The target is bacterial endonuclease I: MKYNTGQQKVSNYNYSLQLFWRDLYGRGGMTVYSQQRFGHVKPSWTNAEHIFPMAWVVNSLNCKDRKDCRRHSKRFKFIEADLHNIYPARKDLNMARGSYSFGEVDRELEERVWLDYEFEIDHKRKLVEPPHVNKGEVARAIFYIVDAYGLNLFRKQAELLRGWNKMDLPSEEEIRRNNMIEKLQQSRNYFIDHPEVIDAIWQDVLFD

The starting nanobody, numbered sequentially along its chain: EVQLVESGGGLVQAGGSLRLSCVASGIGSLSDLMAWYRQPPGNERDWVATIKGDETDYADSVKGRFTVSRDNAKNTLYLQMNSLEPEDTATYYCWDMKKYIWGQGTLVTVSS

Modelled complex:
Amino acid sequence: MKYNTGQQKVSNYNYSLQLFWRDLYGRGGMTVYSQQRFGHVKPSWTNAEHIFPMAWVVNSLNCKDRKDCRRHSKRFKFIEADLHNIYPARKDLNMARGSYSFGEVDRELEERVWLDYEFEIDHKRKLVEPPHVNKGEVARAIFYIVDAYGLNLFRKQAELLRGWNKMDLPSEEEIRRNNMIEKLQQSRNYFIDHPEVIDAIWQDVLFD
Amino acid sequence: EVQLVESGGGLVQAGGSLRLSCVASGIGSLSDLMAWYRQPPGNERDWVATIKGDETDYADSVKGRFTVSRDNAKNTLYLQMNSLEPEDTATYYCWDMKKYIWGQGTLVTVSS
């Protein structure tokens, strides 16, 4: 059962980034993962993080690479530009995560890494664990992309993210994002408005 | 144990260039995921550049002026700094992002 239609208003990723920094975060905000505040001027150390990695989309669409997908798939361009999947992040953490899956990470291994923030990386298992306050929103972003665009998600990943959605309900900031993104691209993330739907439906249908 | 040792810092005039080196000493090598940070006087450490295999990324304030690279045969990470500005004045640290090891730092002072 499909709850999200996605968006077809913005097909140019660079334009979506203009909307992202100018409008969605034009008054400042807080980075995902590192939880660092920034003001009206985009910090030199930030960029845009796709919570559902574009590498997973490229693989799902059977493209050669991201450039190939962008050239040959309108669907890819709408996914790439979808603001519901884009969050401000530290460039170094974005690069360190790459396309790693989400998971529970051994905290002893990660305590020394990141200047007093709780973003944890297990490079051996290729897993990342965001801070508690980000767990719900990353889950809802992942499920939005899967539902909106008919993509697949491994069963272990789906089970983990269902749990994160349940434990970390939508914040005021998440609601602000949803309202603003609706204005910018004429689509909402239904799972922010109705997070309980994830728990009820995905219990019975899991992707491999 | 592996230690990281930075070198190549010093005093340079605005518009000048410096090349920093970070060498892993002891048994072991640099990981494929390395970064440069800098700490301006009286401020927090700021990210400058990261290299992961052949992929690189930079803070917007240094992009186009700084280049991170590595020489695996010499077990050395480099930061080429061109068109230096006074705001680039800082102690520069290399960071092994997989082994969680910082270097001791090397001071760069850019005078106007």
């Amino acid at each position: 059962m499909k709850y999200n239609t996605g968006q077809q208003k913005v097909s140019n990723y660079n334009y979506s980034l203009q909307l992202f920094w100018r409008d969605l975060y034009g008054r400042g905000g807080m980075t995902v993962y590192s939880q660092q505040r920034f003001g009206h001027v985009k910090p030199s150390w930030t960029n845009a993080e796709h919570i559902f990695p574009m590498a997973w989309v490229v693989n799902s669409l059977n493209c050669k690479d991201r450039k190939d997908c962008r050239r040959h798939s309108k669907r890819f361009k709408f996914i790439e530009a979808d603001l519901h999947n884009i969050y401000p992040a530290r460039k170094d953490l974005n690069m360190a995560r790459g396309s790693y899956s989400f998971g529970e990470v051994d905290r002893e291994l990660e305590e020394r890494v990141w200047l007093d923030y709780e973003f944890e990386i297990d490079h051996k298992r290729k897993l990342v664990e965001p801070p508690h306050v980000n767990k719900g929103e990353v889950a809802r972003a992942i499920f939005y992309i899967v539902d909106a665009y008919g993509l697949n998600l491994f069963r272990k990943q789906a089970e983990l993210l269902r749990g994160w959605n349940k434990m970390d309900l939508p914040s005021e900031e998440e609601i602000r994002r949803n309202n603003m993104i609706e204005k910018l691209q004429q689509s909402r993330n239904y799972f922010i408005d109705h997070p309980e739907v994830i728990d009820a439906i995905w219990q019975d249908v899991l992707f491999d | 144990e592996v230690q990281l040792v930075e070198s190549g810092g010093g005093l340079v005039q605005a518009g000048g260039s410096l090349r920093l080196s970070c060498v892993a000493s002891g048994i072991g090598s640099l990981s494929d995921l390395m970064a440069w940070y800098r700490q301006p006087p009286g401020n927090e450490r700021d990210w400058v550049a990261t290299i992961k295999g052949d992929e690189t990324d930079y803070a917007d304030s240094v992009k186009g002026r700084f280049t991170v690279s590595r020489d695996n045969a010499k077990n050395t990470l480099y930061l080429q700094m061109n068109s230096l500005e006074p705001e680039d004045t800082a102690t520069y640290y290399c960071w092994d992002m997989k082994k969680y090891i910082w270097g001791q730092g090397t001071l760069v002072t850019v005078s106007s």

All structures and binding changes described here are computed predictions, not measurements.

## Round 1: Ala59Gly

Ala59, in the binder's CDR2, rested against Ser44 in a target loop. Replacing it with glycine was predicted to destabilize the complex, and no reliable binding pose emerged. Losing the methyl group probably removed a small contact and loosened the backbone.

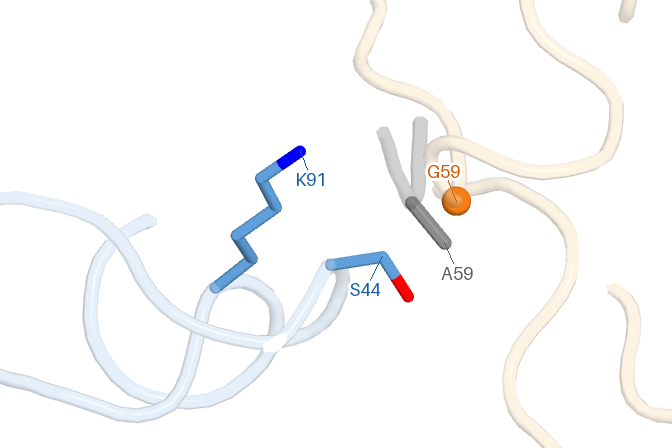
Ala59Gly near target Ser44 and Lys91, with the old side chain in gray, the new in orange and target residues in blue. The close-ups each come from a single predicted structure, whose polar contacts are dashed; a bond that most other predictions lack is treated as absent in the text.

## Round 2: Asp57Asn

Binder Asp57, also in CDR2, lay against Met95 on a target helix. The asparagine variant was predicted to bind worse and could not be placed with confidence. Asparagine keeps the shape but drops the charge, which may matter with target Lys91 nearby.

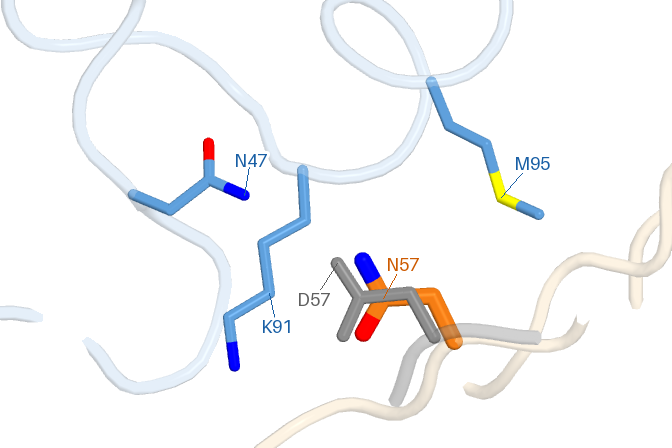
Asp57Asn beside target Asn47, Lys91 and Met95.

## Round 3: Leu33Ile

In CDR1, binder Leu33 touched Ala96 on the same target helix. With isoleucine there, predicted affinity decreased and the pose became uncertain. Both residues are hydrophobic, so branching closer to the backbone may have spoiled the fit.

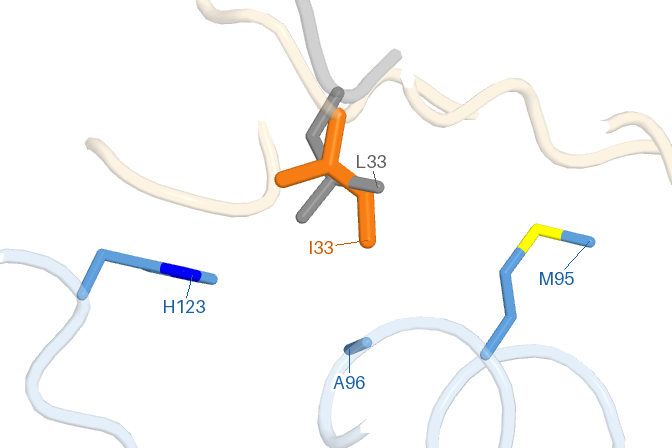
Leu33Ile with target Met95, Ala96 and His123.

## Round 4: Asp57Tyr

Binder Asp57, in contact with target Met95, was next changed to tyrosine. This was computed to be unfavorable, with no dependable pose. A small amide and a large ring had both fallen short, suggesting that the missing negative charge was the common problem.

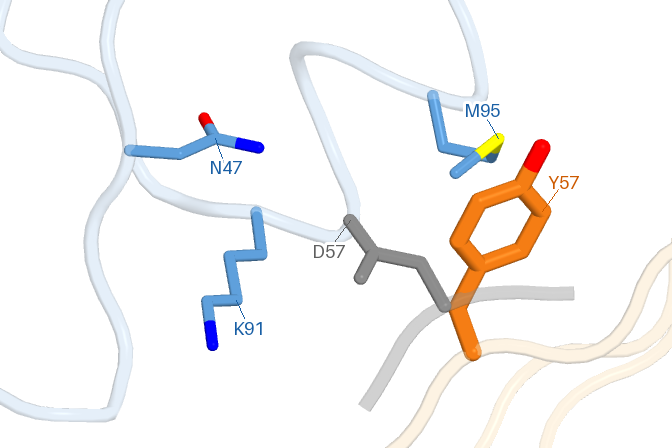
Asp57Tyr near target Asn47, Lys91 and Met95.

## Round 5: Tyr100Leu

The binder's CDR3 residue Tyr100 leaned on target Leu109 and Arg112. Leucine left predicted affinity about the same, and the starting design remained the incumbent. The new side chain touched target Glu111 instead, perhaps trading one modest contact patch for another.

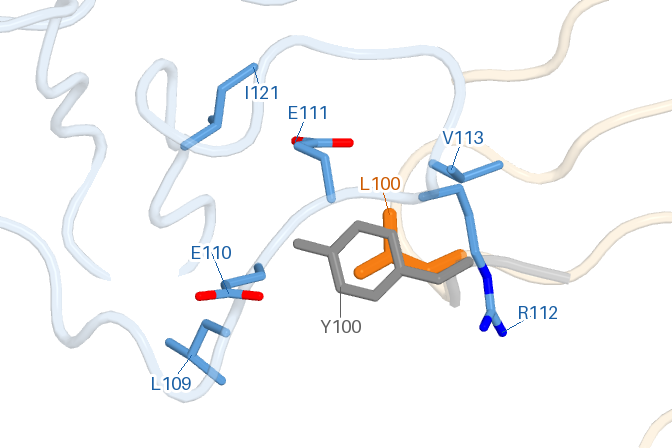
Tyr100Leu alongside target Leu109, Glu111 and Arg112.

## Round 6: Leu33His

Histidine replaced binder Leu33, the neighbor of target Ala96. The mutation was predicted to destabilize the complex, and the binder found no convincing placement. A flat, polar ring is plausibly a poorer partner than leucine for alanine's methyl group.

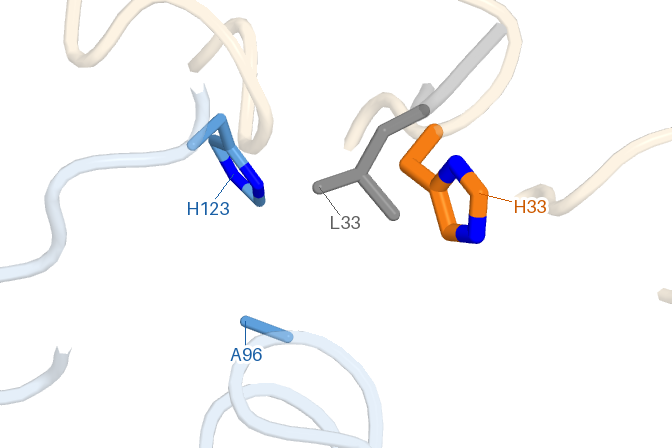
Leu33His with target Ala96 and His123.

## Round 7: Lys52Asn

Lys52, in the binder's CDR2, lay along target Met95 and hydrogen-bonded to its backbone. Predicted affinity decreased with asparagine, and the binding geometry was left unresolved. The shorter side chain probably could not reproduce lysine's reach.

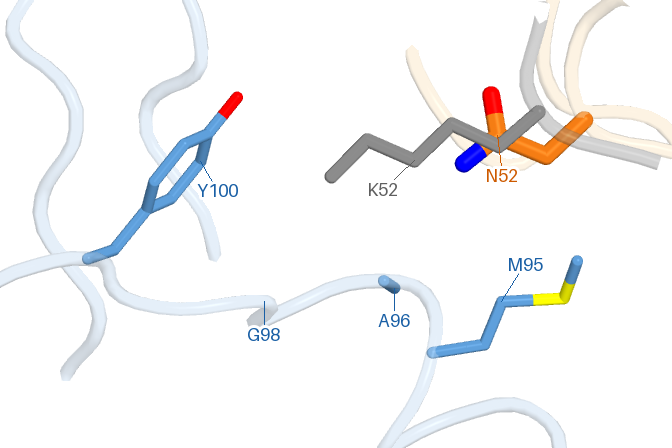
Lys52Asn near target Met95, Ala96, Gly98 and Tyr100.

## Round 8: Lys98Arg

Binder Lys98, in CDR3, contacted His123 in a target loop. The arginine variant was predicted to bind worse and gave no trustworthy pose. Since the charge was preserved, the broader guanidinium group may have been the difficulty.

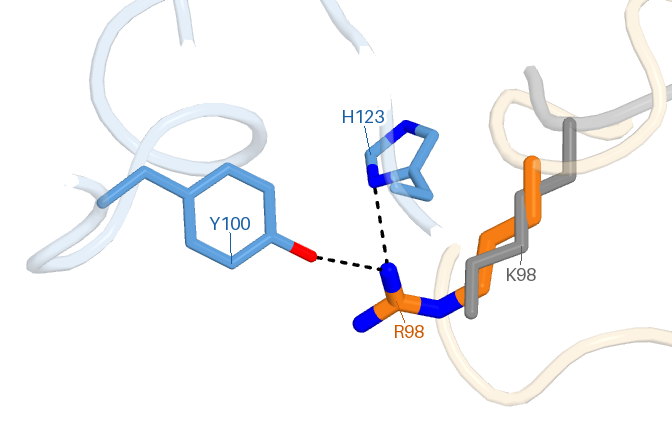
Lys98Arg beside target Tyr100 and His123.

## Round 9: Tyr58Asp

Binder Tyr58, in CDR2, used its backbone to hydrogen-bond with target Lys91. Aspartate was predicted to stabilize the complex, and this variant became the incumbent. The same backbone bond persisted, so direct contacts do not explain the gain. Extra negative charge may suit a region bearing target Lys42 and Lys91.

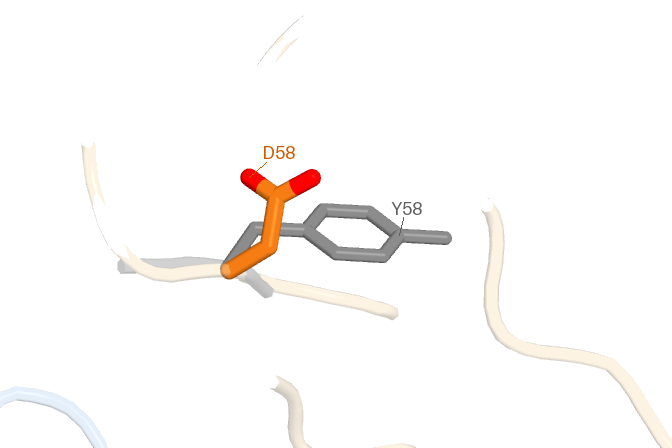
Tyr58Asp, with no target residue close enough to be drawn.

## Round 10: Ala59Asn

On the Tyr58Asp background, binder Ala59, still touching target Ser44, became asparagine. Predicted affinity increased greatly, making Tyr58Asp/Ala59Asn the incumbent. Asn59 kept the contact and added a hydrogen bond to Ser44. Where glycine had taken surface away, the amide apparently supplied both surface and a polar partner.

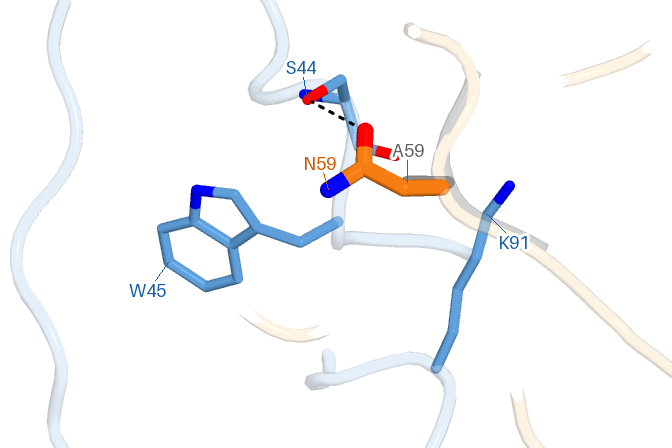
Ala59Asn with target Ser44, Trp45 and Lys91.

## Round 11: Leu33Phe

Binder Leu33, which sat against target Ala96, was exchanged for phenylalanine. The change was computed to be unfavorable. The ring touched both Ala96 and His123 on the target, but binder Lys52, Met97 and Tyr100 lost their packing against target Met95, Asp92 and Trp114, respectively. Its bulk may have shifted the neighboring loops, again suggesting that leucine's shape mattered.

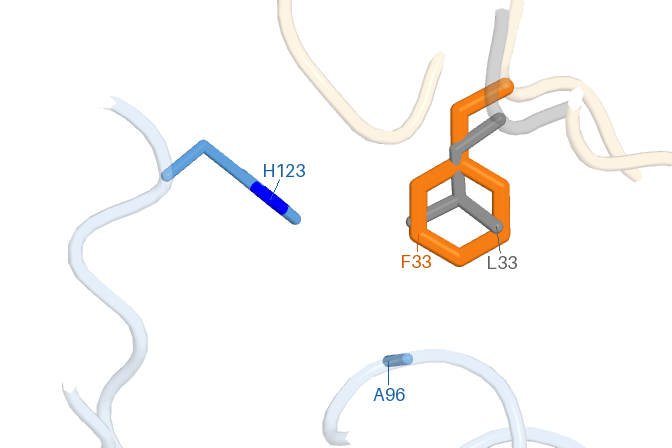
Leu33Phe next to target Ala96 and His123.

## Round 12: Asn59Leu

Binder Asn59, which touched and hydrogen-bonded to target Ser44, was mutated to leucine. This variant was predicted to bind worse than the incumbent. Leu59 contacted target Ser44 and Trp45 but made no hydrogen bond. Binder Asp57 and Trp95 gained contacts, while binder Tyr100 left target Trp114. Because leucine and asparagine are similar in size, the result points to the amide's polarity as its advantage.

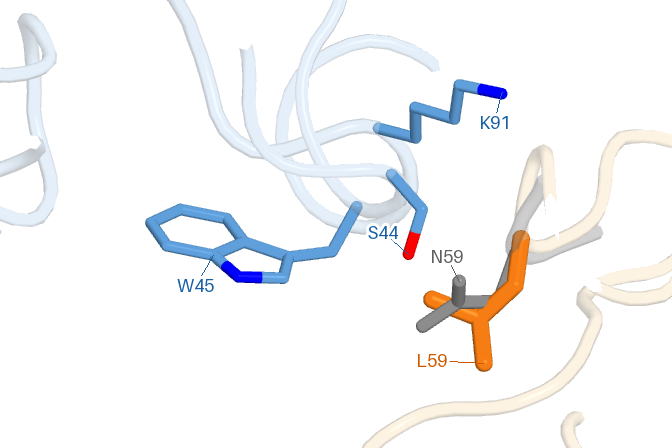
Asn59Leu with target Ser44, Trp45 and Lys91.

## Round 13: Thr50Met

Thr50, in the binder's CDR2, was tucked against target Met95. Methionine was predicted to destabilize the complex severely. It reached target Asp92 as well as Met95, and some contacts formed elsewhere. However, binder Lys52 lost a hydrogen bond to the target's Ala96 backbone, and binder Met97 and Tyr100 parted from target Asp92 and Trp114. The longer side chain likely crowded the helix.

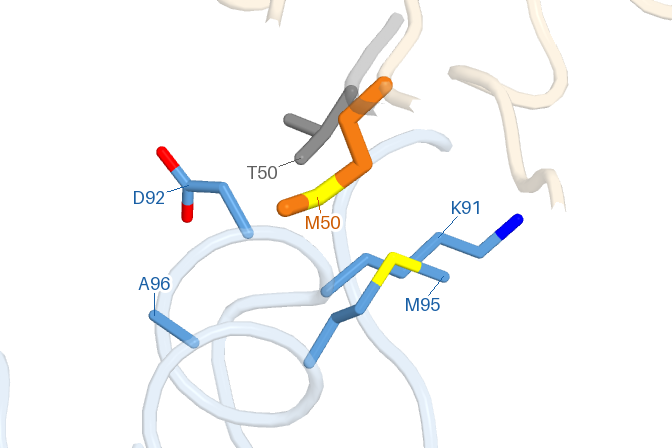
Thr50Met against target Lys91, Asp92, Met95 and Ala96.

## Round 14: Ile51Leu

Binder Ile51, in CDR2, only grazed target Met95. Leucine was computed to be roughly neutral and was not carried forward. It made no lasting target contact, consistent with a peripheral position. The bond from binder Lys52 to the target's Ala96 backbone and the contact of binder Tyr100 with target Trp114 also disappeared, so their loss alone probably did not explain the previous round.

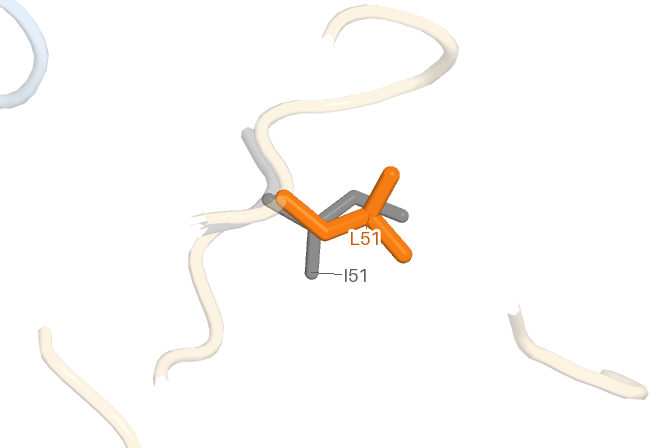
Ile51Leu, with no target residue near enough to appear.

## Round 15: Met97Trp

In CDR3, binder Met97 touched target Asp92 and Trp114. The tryptophan variant was predicted to bind better and became the incumbent. Trp97 nestled against target Ala96 and Val113, and its backbone hydrogen-bonded to target His123. In the binder's framework, Tyr37 gained contact with target Val113 and Trp114, and the Arg45 backbone bonded to that same tryptophan.

The indole probably bridged the target's helix and hydrophobic loop more fully. That apparently outweighed losing binder Lys52's hydrogen bonds to the target backbone and binder Tyr100's contact with target Arg112.

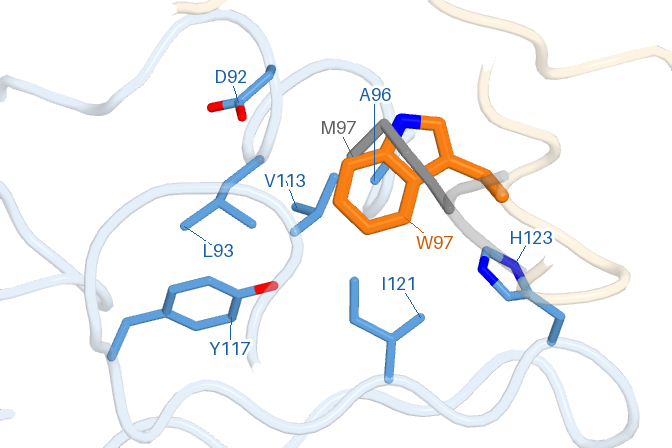
Met97Trp among target Asp92, Ala96, Val113 and His123.

## Round 16: Leu33Ile

Binder Leu33, still against target Ala96, was changed to isoleucine on the new background. Predicted affinity decreased. Ile33 kept the Ala96 contact, and binder Lys52 regained its bond to the target's Met95 backbone, but binder Asp57 no longer lay against target Lys91. Altered branching may have nudged the binder along the helix.

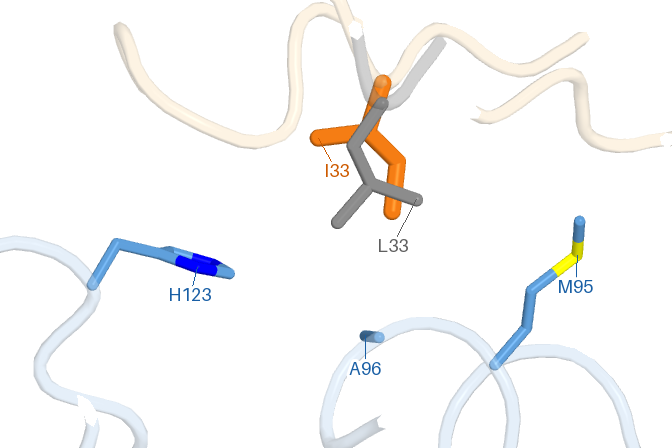
Leu33Ile near target Met95, Ala96 and His123.

## What the predictions favor

The best design, Tyr58Asp/Ala59Asn/Met97Trp, had a confidently modelled interface and was predicted to bind far better than the start: EVQLVESGGGLVQAGGSLRLSCVASGIGSLSDLMAWYRQPPGNERDWVATIKGDETDDNDSVKGRFTVSRDNAKNTLYLQMNSLEPEDTATYYCWDWKKYIWGQGTLVTVSS

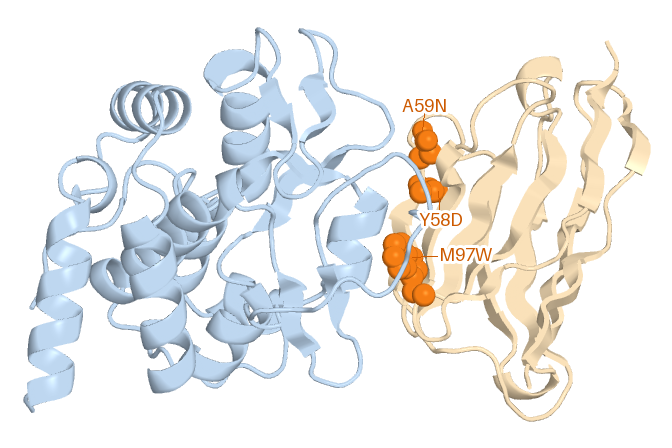
The whole final complex, with the target in pale blue, the binder in pale orange and the changed side chains as orange spheres.

Around target Lys42, Ser44 and Lys91, the predictions favored polar and acidic binder residues. Asn59 gave the largest predicted gain, and aspartate was preferred at 57 and 58. In the final model, binder Asp57 formed a salt bridge with target Lys91 and a hydrogen bond with target Asn47. Binder Asp60, never mutated, paired with both lysines.

Along the target helix carrying Met95 and Ala96, they favored a close fit from binder Leu33 and Thr50. Toward target Val113 and Trp114, they favored aromatic surface: binder Trp97, supported by the untested Tyr37, Trp47, Trp95 and Trp102. Binder positions 51 and 100 each tolerated leucine.

The predictions argued against removing the charge at binder position 57, placing glycine or leucine at 59, lengthening the side chain at 50 or reshaping the one at 33. Lysine also fared better than asparagine at 52 and arginine at 98, although both were tested only on the starting design.